An aspartate on one helix of the target, a DUF2789 domain-containing protein from Pseudomonadota, lies in a site that mixes acidic side chains with exposed hydrophobic ones. The binder is a nanobody, numbered sequentially along its chain. All structures and outcomes here are computed, and none comes from an experiment.

Target sequence: MELPLHSMGNLFAQLGLPSDEAAIDGFIAAHAPLSDGMPLASAPFWSPAQARFLREEILEDADWAEVIDQLNVRLHS

Starting nanobody: DVQLQESGGGLVQAGGSLRLSCAASGSLLSFNRVGWWRQAPGKEREFVARIGKSGTIKLADSVKGRFTISIDSAENTLALQMNRLKPEDTAVYYCFALTLAMYWGQGTQVTVSS

Predicted structure:
Amino acid sequence: MELPLHSMGNLFAQLGLPSDEAAIDGFIAAHAPLSDGMPLASAPFWSPAQARFLREEILEDADWAEVIDQLNVRLHS
Amino acid sequence: DVQLQESGGGLVQAGGSLRLSCAASGSLLSFNRVGWWRQAPGKEREFVARIGKSGTIKLADSVKGRFTISIDSAENTLALQMNRLKPEDTAVYYCFALTLAMYWGQGTQVTVSS
Repeated sequence: MELPLHSMGNLFAQLGLPSDEAAIDGFIAAHAPLSDGMPLASAPFWSPAQARFLREEILEDADWAEVIDQLNVRLHS
Repeated sequence: DVQLQESGGGLVQAGGSLRLSCAASGSLLSFNRVGWWRQAPGKEREFVARIGKSGTIKLADSVKGRFTISIDSAENTLALQMNRLKPEDTAVYYCFALTLAMYWGQGTQVTVSS
């Protein structure tokens, strides 16, 4: 098994956010649910740099895509 | 607006097979990702399988070697072939499609009896 380079914790760290499990759970609790049909990257709580990163990684189907999809699901729940 | 419709769910004995289908209102090949998630009672929705726009396939570790995902371009349907089913595969299975937003079908129930 390879090391998890693209974990939820690593995603939050890449976004410049507290990345421990409790902080991630707290972030999701504070902001979920997003409106039905709202793109993840369009949520108002992202900085412009955070939104651009998320949009680009969603569109590129790149290394972060799986964990970003998981965040997207959790924030829309 | 994207509409997705699943079919093919049902009751099957452990070790059996089912094939799920998902029809979409637009061309499946135009989405950034299409795939399947599932939700068992009392659990969060979990990833099962996806096909990206480049044709890259990803399967959850729990279904690798048992499930196959494919697109039938002639019928414009997304399929999930599920073999060697186990009771823990019991869930509502959702088709999803991603542009910048996620779109979901209404779900189809799969029940695997022991």

That aspartate is the target's D69, which starts out paired with the binder's R33 and packed against its framework W37. Nearby lie the target's hydrophobic I58, L59 and V73 and an acidic loop bearing E60 and D61. Every swap changes the binder, and each design is built on and compared with the incumbent, the best so far.

The first design is N32->I + K58->R + A101->M + M102->R. N32 in CDR1 hydrogen-bonds to the target's L59 backbone, and K58 in CDR2 pairs with its E66. In CDR3, A101 rests on target P39, and M102 on N72 and V73. The result is a large predicted loss, with no reliable pose. Placing a charge beside hydrophobic V73 is one possible cost.

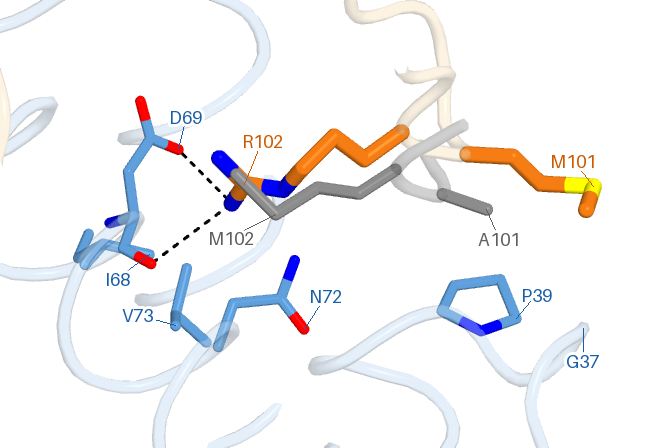
M102->R and A101->M near target P39, N72 and V73, with old side chains gray, new ones orange and target residues blue. Each close-up shows one of several predicted models, with close polar atoms joined by dashes; the text counts only contacts that most of the models share.

Next is R33->G + G52->D + K58->N. Besides pairing with D69, R33 in CDR1 lies against target A65 and hydrogen-bonds to the I58 backbone. G52 in CDR2 grazes target D61, and K58 pairs with E66. This ranks far worse and has no settled placement. Removing two positive charges and adding a negative one probably suits this acidic surface poorly.

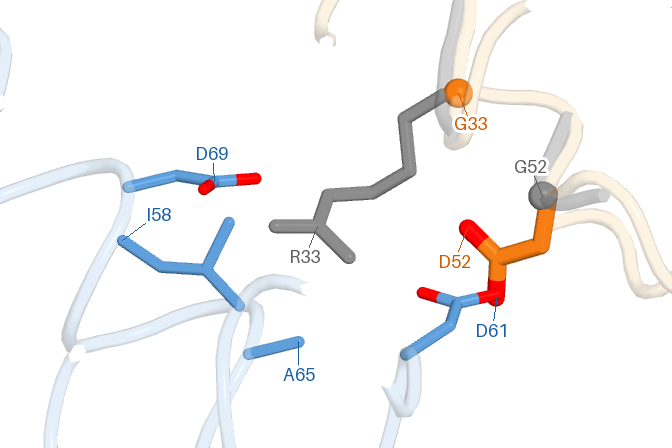
R33->G and G52->D overlaid on the incumbent's pose, with target I58, D61, A65 and D69.

R33->G + G52->Y + M102->T alters the binder's contacts with D69, D61 and the N72/V73 patch, respectively. It is computed to be strongly unfavorable, and its pose is uncertain. Glycine cannot form R33's salt bridge, and threonine may be too short to cover V73.

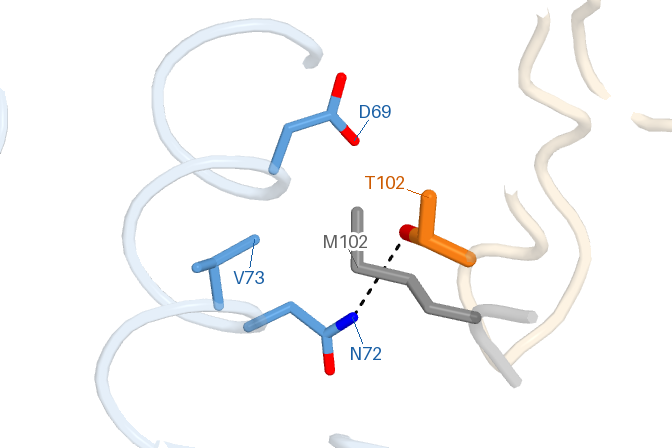
M102->T beside target D69, N72 and V73.

In R33->N + L100->I + A101->R, the partner of D69 changes along with CDR3's L100, which lies on target P39, R55 and L59, and A101, on P39. A large predicted loss follows, without a dependable pose. Asparagine can hydrogen-bond but lacks arginine's reach and charge, which may matter at D69.

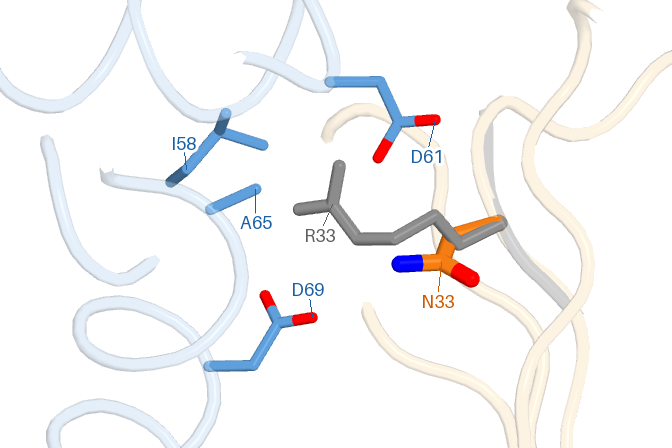
R33->N overlaid on the incumbent's pose, near target I58, A65 and D69.

N32->E + R50->H + M102->V replaces the residues touching the target's L59 backbone, D61 (a salt bridge from R50 in CDR2) and N72/V73. The design ranks far worse and cannot be placed with confidence. Glutamate near an acidic loop and a shortened side chain at 102 are both plausible causes.

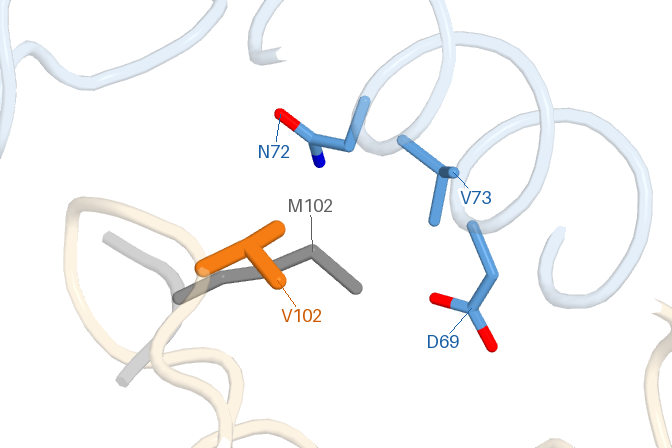
M102->V beside target D69, N72 and V73.

K53->S + S54->G + T99->N + M102->L changes three marginal residues: K53 and S54 in CDR2 brush target D61, and T99 in CDR3 brushes I58. M102 packs against N72 and V73. The outcome is a predicted loss, with no trustworthy pose. Branched leucine may fit the helix less well than flexible methionine, though the other swaps could contribute.

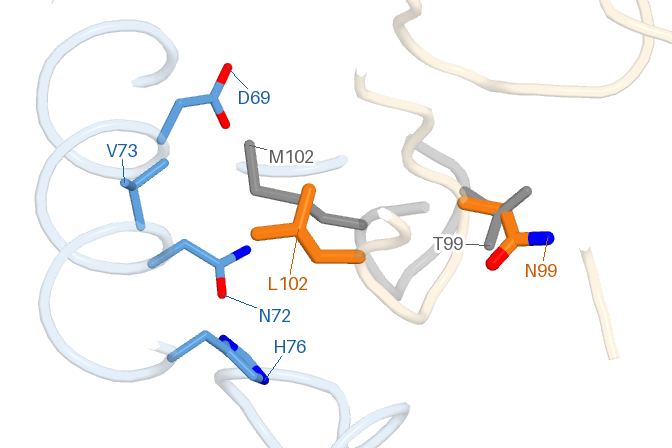
M102->L and T99->N with target D69, N72 and V73.

With N32->H + R33->D + A101->N, the affected target contacts are the L59 backbone, the D69 salt bridge and P39. This is computed to be highly unfavorable, and no clear pose emerges. Aspartate at 33 would face another aspartate, probably turning attraction into repulsion.

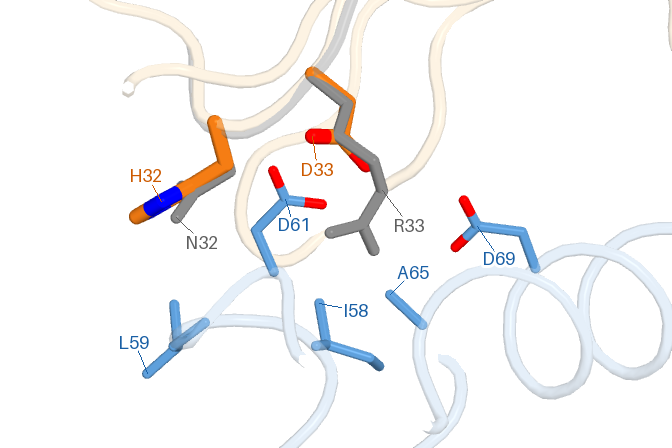
R33->D and N32->H overlaid on the incumbent's pose, with target I58, L59 and D69.

R50->K + S54->D + L98->K changes two residues at target D61, one paired with it and one barely in reach, plus CDR3's L98, which sits against target I58. It ranks far worse, with the pose unresolved. Lysine at 98 would bring charge to a hydrophobic contact, and D54 would add acid near acid.

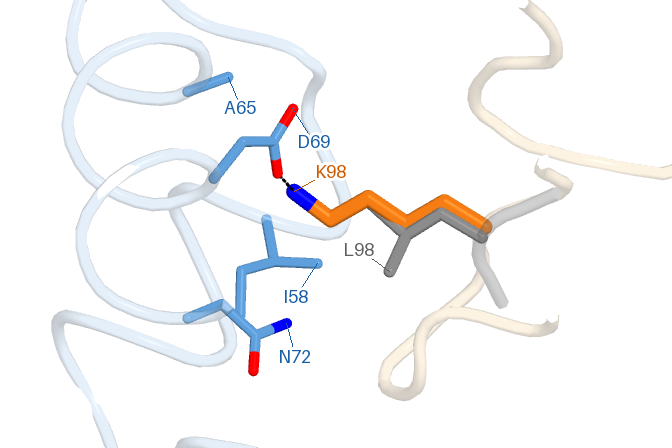
L98->K near target I58, A65 and D69.

Then comes N32->Q + S54->Y + L98->K, at positions touching the target's L59 backbone, the edge of D61, and I58. The predicted loss is large and the placement unreliable. Lysine at 98 recurs with different companions, which adds to the suspicion against it without isolating it.

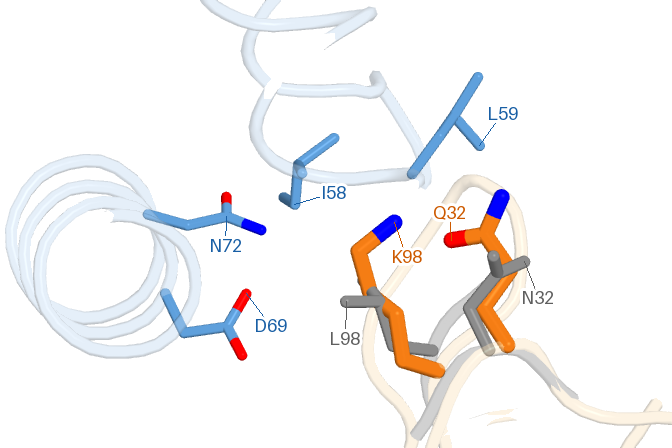
N32->Q and L98->K near target I58 and L59.

N32->W + K58->Y + L98->Q replaces the binder's partners for the target's L59 backbone, E66 and I58. This ranks far worse, lacking a convincing pose. Glutamine is neutral, so if position 98 is responsible, the trouble may be polarity in general.

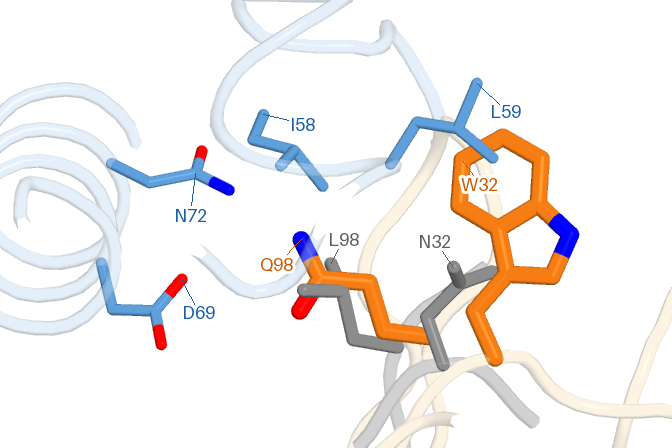
L98->Q and N32->W near target I58 and L59.

In G52->A + L100->Q + A101->L, the outgoing G52 skims target D61, L100 covers P39, R55 and L59, and A101 touches P39. The result is a predicted gain, and this becomes the incumbent. A52 packs against D61, Q100 only grazes P39, and L101 spreads over target G37, M38 and P39. Leucine's wider coverage of that loop may outweigh the packing given up at 100.

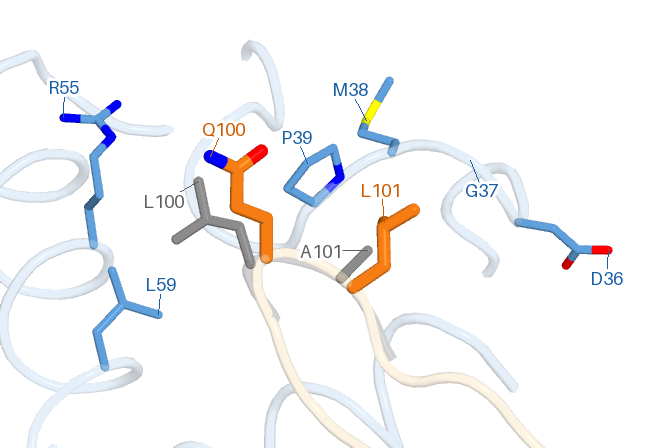
L100->Q and A101->L with target G37, M38, P39, R55 and L59.

L29->S + N32->Y + R50->W follows. L29 in CDR1 has no lasting target contact, N32 bonds to the L59 backbone, and R50 now pairs with both D61 and E66. The design ranks better and is carried forward. S29 stays clear of the target, Y32 packs against L59, and W50 against D61. The binder's K53 and T56 also settle onto target E60 and D61, respectively. Broad aromatic faces seem able to replace these polar contacts, although tryptophan at 32 appeared in a design that ranked far worse.

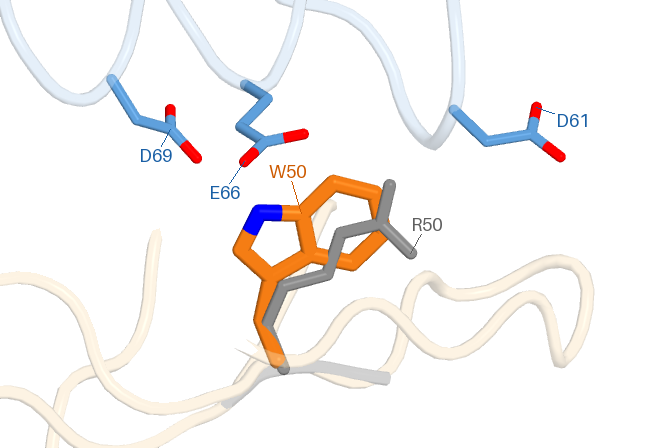
R50->W beside target D61, E66 and D69.

W50->R + A52->G + K53->R reworks CDR2, where W50 rests on target D61, A52 on E60 and D61, and K53 on E60. It is computed to be unfavorable. R50 hydrogen-bonds to the D61 backbone, while G52 and R53 scarcely reach that residue. Reduced packing along the acidic loop is a likely reason.

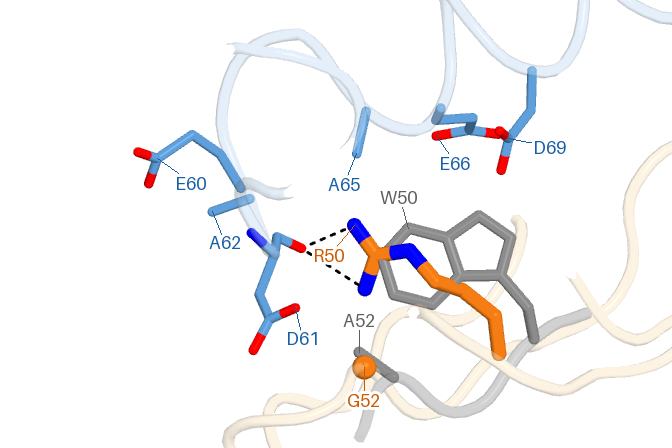
W50->R and A52->G with target E60, D61, A62 and A65.

R33->Q + A52->T + K53->R + K58->Y is next. R33 here pairs with D69, touches A65 and bonds to the target's I58 and E60 backbones. A52 lies on E60 and D61, K53 on E60, and K58 only brushes E66. A large predicted loss results, with no credible pose. Glutamine retains some length and polarity at 33, but probably cannot stand in for the charge.

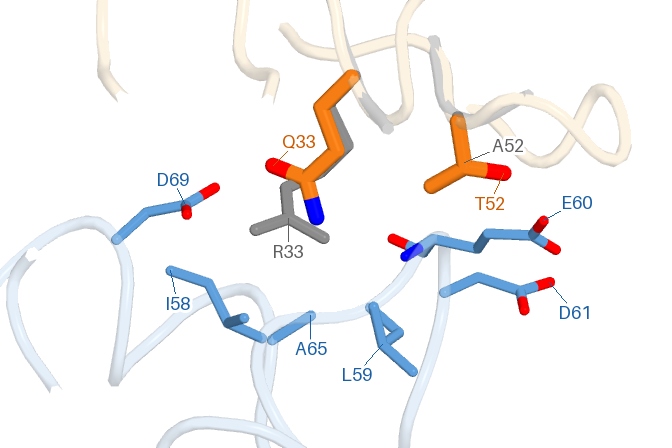
R33->Q and A52->T overlaid on the incumbent's pose, with target E60, D61 and D69.

In A52->G + K53->R + S54->G + T99->D, A52 is packed on target E60 and D61, K53 on E60, and S54 hydrogen-bonds to D61, while T99 has no persistent contact. This ranks better and takes over as incumbent. R53 forms a salt bridge with E60, and G52, G54 and D99 make no stable contact. Y32 adds E60, W50 adds A62, R33 moves its backbone bonding from I58 and E60 to L59, and T56 loses a hydrogen bond to D61. The glycines may let CDR2 position R53. Since A52->G and K53->R ranked worse alongside W50->R, keeping the tryptophan probably matters too.

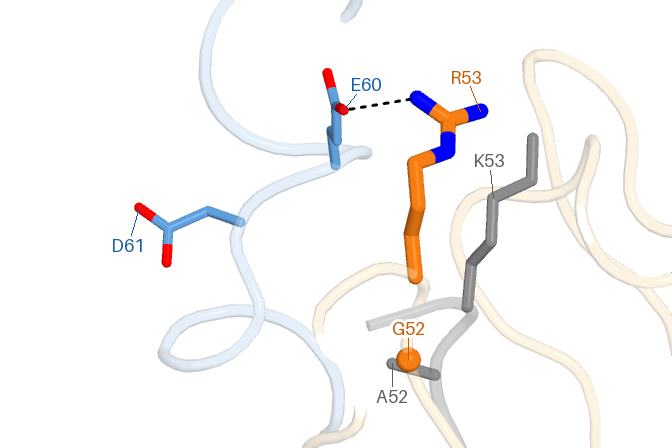
A52->G and K53->R beside target E60 and D61.

S29->L + Y32->N + D99->S + L101->A changes two residues without regular target contact, plus Y32, on target L59 and E60, and L101, on G37 and P39. It is computed to be strongly unfavorable. N32 packs on L59 and bonds to its backbone, and A101 still touches G37 and P39. R33's backbone bond returns from L59 to I58, L98 regains I58 and T56 regains its D61 bond, but W50 leaves A62 and A65. Smaller side chains may loosen the fit, though the contacts do not fully explain so large a drop.

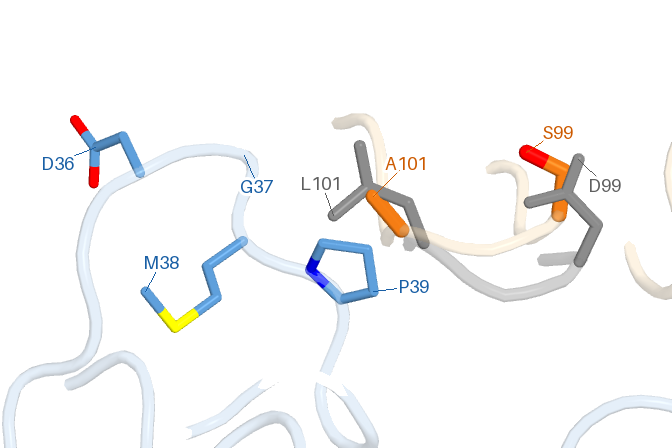
L101->A and D99->S near target G37, M38 and P39.

Y32->N + R33->E + F96->Y + L101->F alters the binder's contacts with L59 and E60, the D69 salt bridge, a glancing touch on D69 from F96 in CDR3, and the packing on G37 and P39. The design ranks far worse and has no firm pose. Glutamate at 33 would likely repel D69.

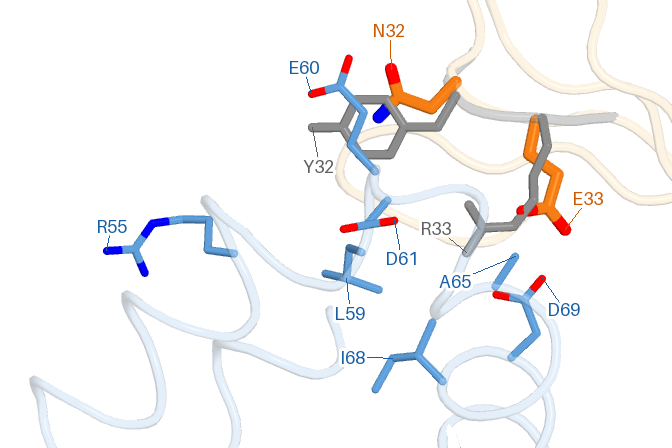
R33->E and Y32->N overlaid on the incumbent's pose, with target L59, E60 and D69.

Y32->I + R33->E + R53->K + M102->F replaces the residues on target L59 and E60, the salt-bridge partners of D69 and E60, and the methionine spanning D69, N72 and V73. The predicted loss is large, and the pose is again doubtful. Charge reversal at 33 is the leading suspect, though phenylalanine may also fit poorly at 102.

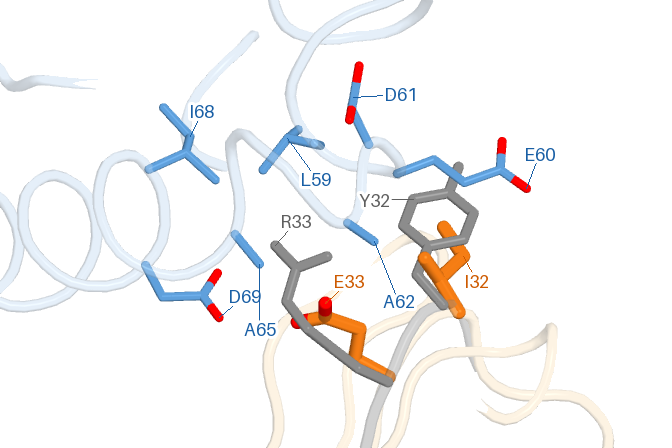
R33->E and Y32->I overlaid on the incumbent's pose, with target L59, E60, A65 and D69.

The best design overall carries L29->S + N32->Y + R50->W + K53->R + S54->G + T99->D + L100->Q + A101->L. It ranks far better than the start, and its predicted interface is moderately confident.

Final nanobody: DVQLQESGGGLVQAGGSLRLSCAASGSLSSFYRVGWWRQAPGKEREFVAWIGRGGTIKLADSVKGRFTISIDSAENTLALQMNRLKPEDTAVYYCFALDQLMYWGQGTQVTVSS

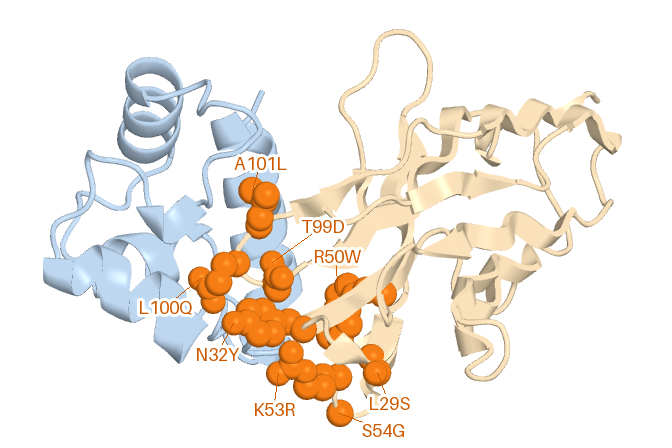
The final complex, with the target pale blue, the binder pale orange and side chains that differ from the start as orange spheres.

For this target, the predictions favor arginine at binder position 33, pairing with D69 and bonding to the nearby loop backbone. Every design that replaced it ranked far worse. The target's V73 is covered by the binder's framework W37 and W104, neither of which was varied, and by M102, whose replacements all came in designs that ranked lower.

Around the acidic loop, the favored combination is aromatic packing with a well-placed charge: Y32 on target L59 and E60, W50 on A62 and A65, and R53 paired with E60, flanked by glycines. In CDR3, L101 covers target G37 and P39, while Q100 packs against R55 and bonds to its backbone. Swaps always came in groups, so each of these preferences is an inference. The predictions argue against neutral or acidic residues at 33, polar ones at 98, trading away methionine at 102, and shrinking the side chains at 32 and 101 together.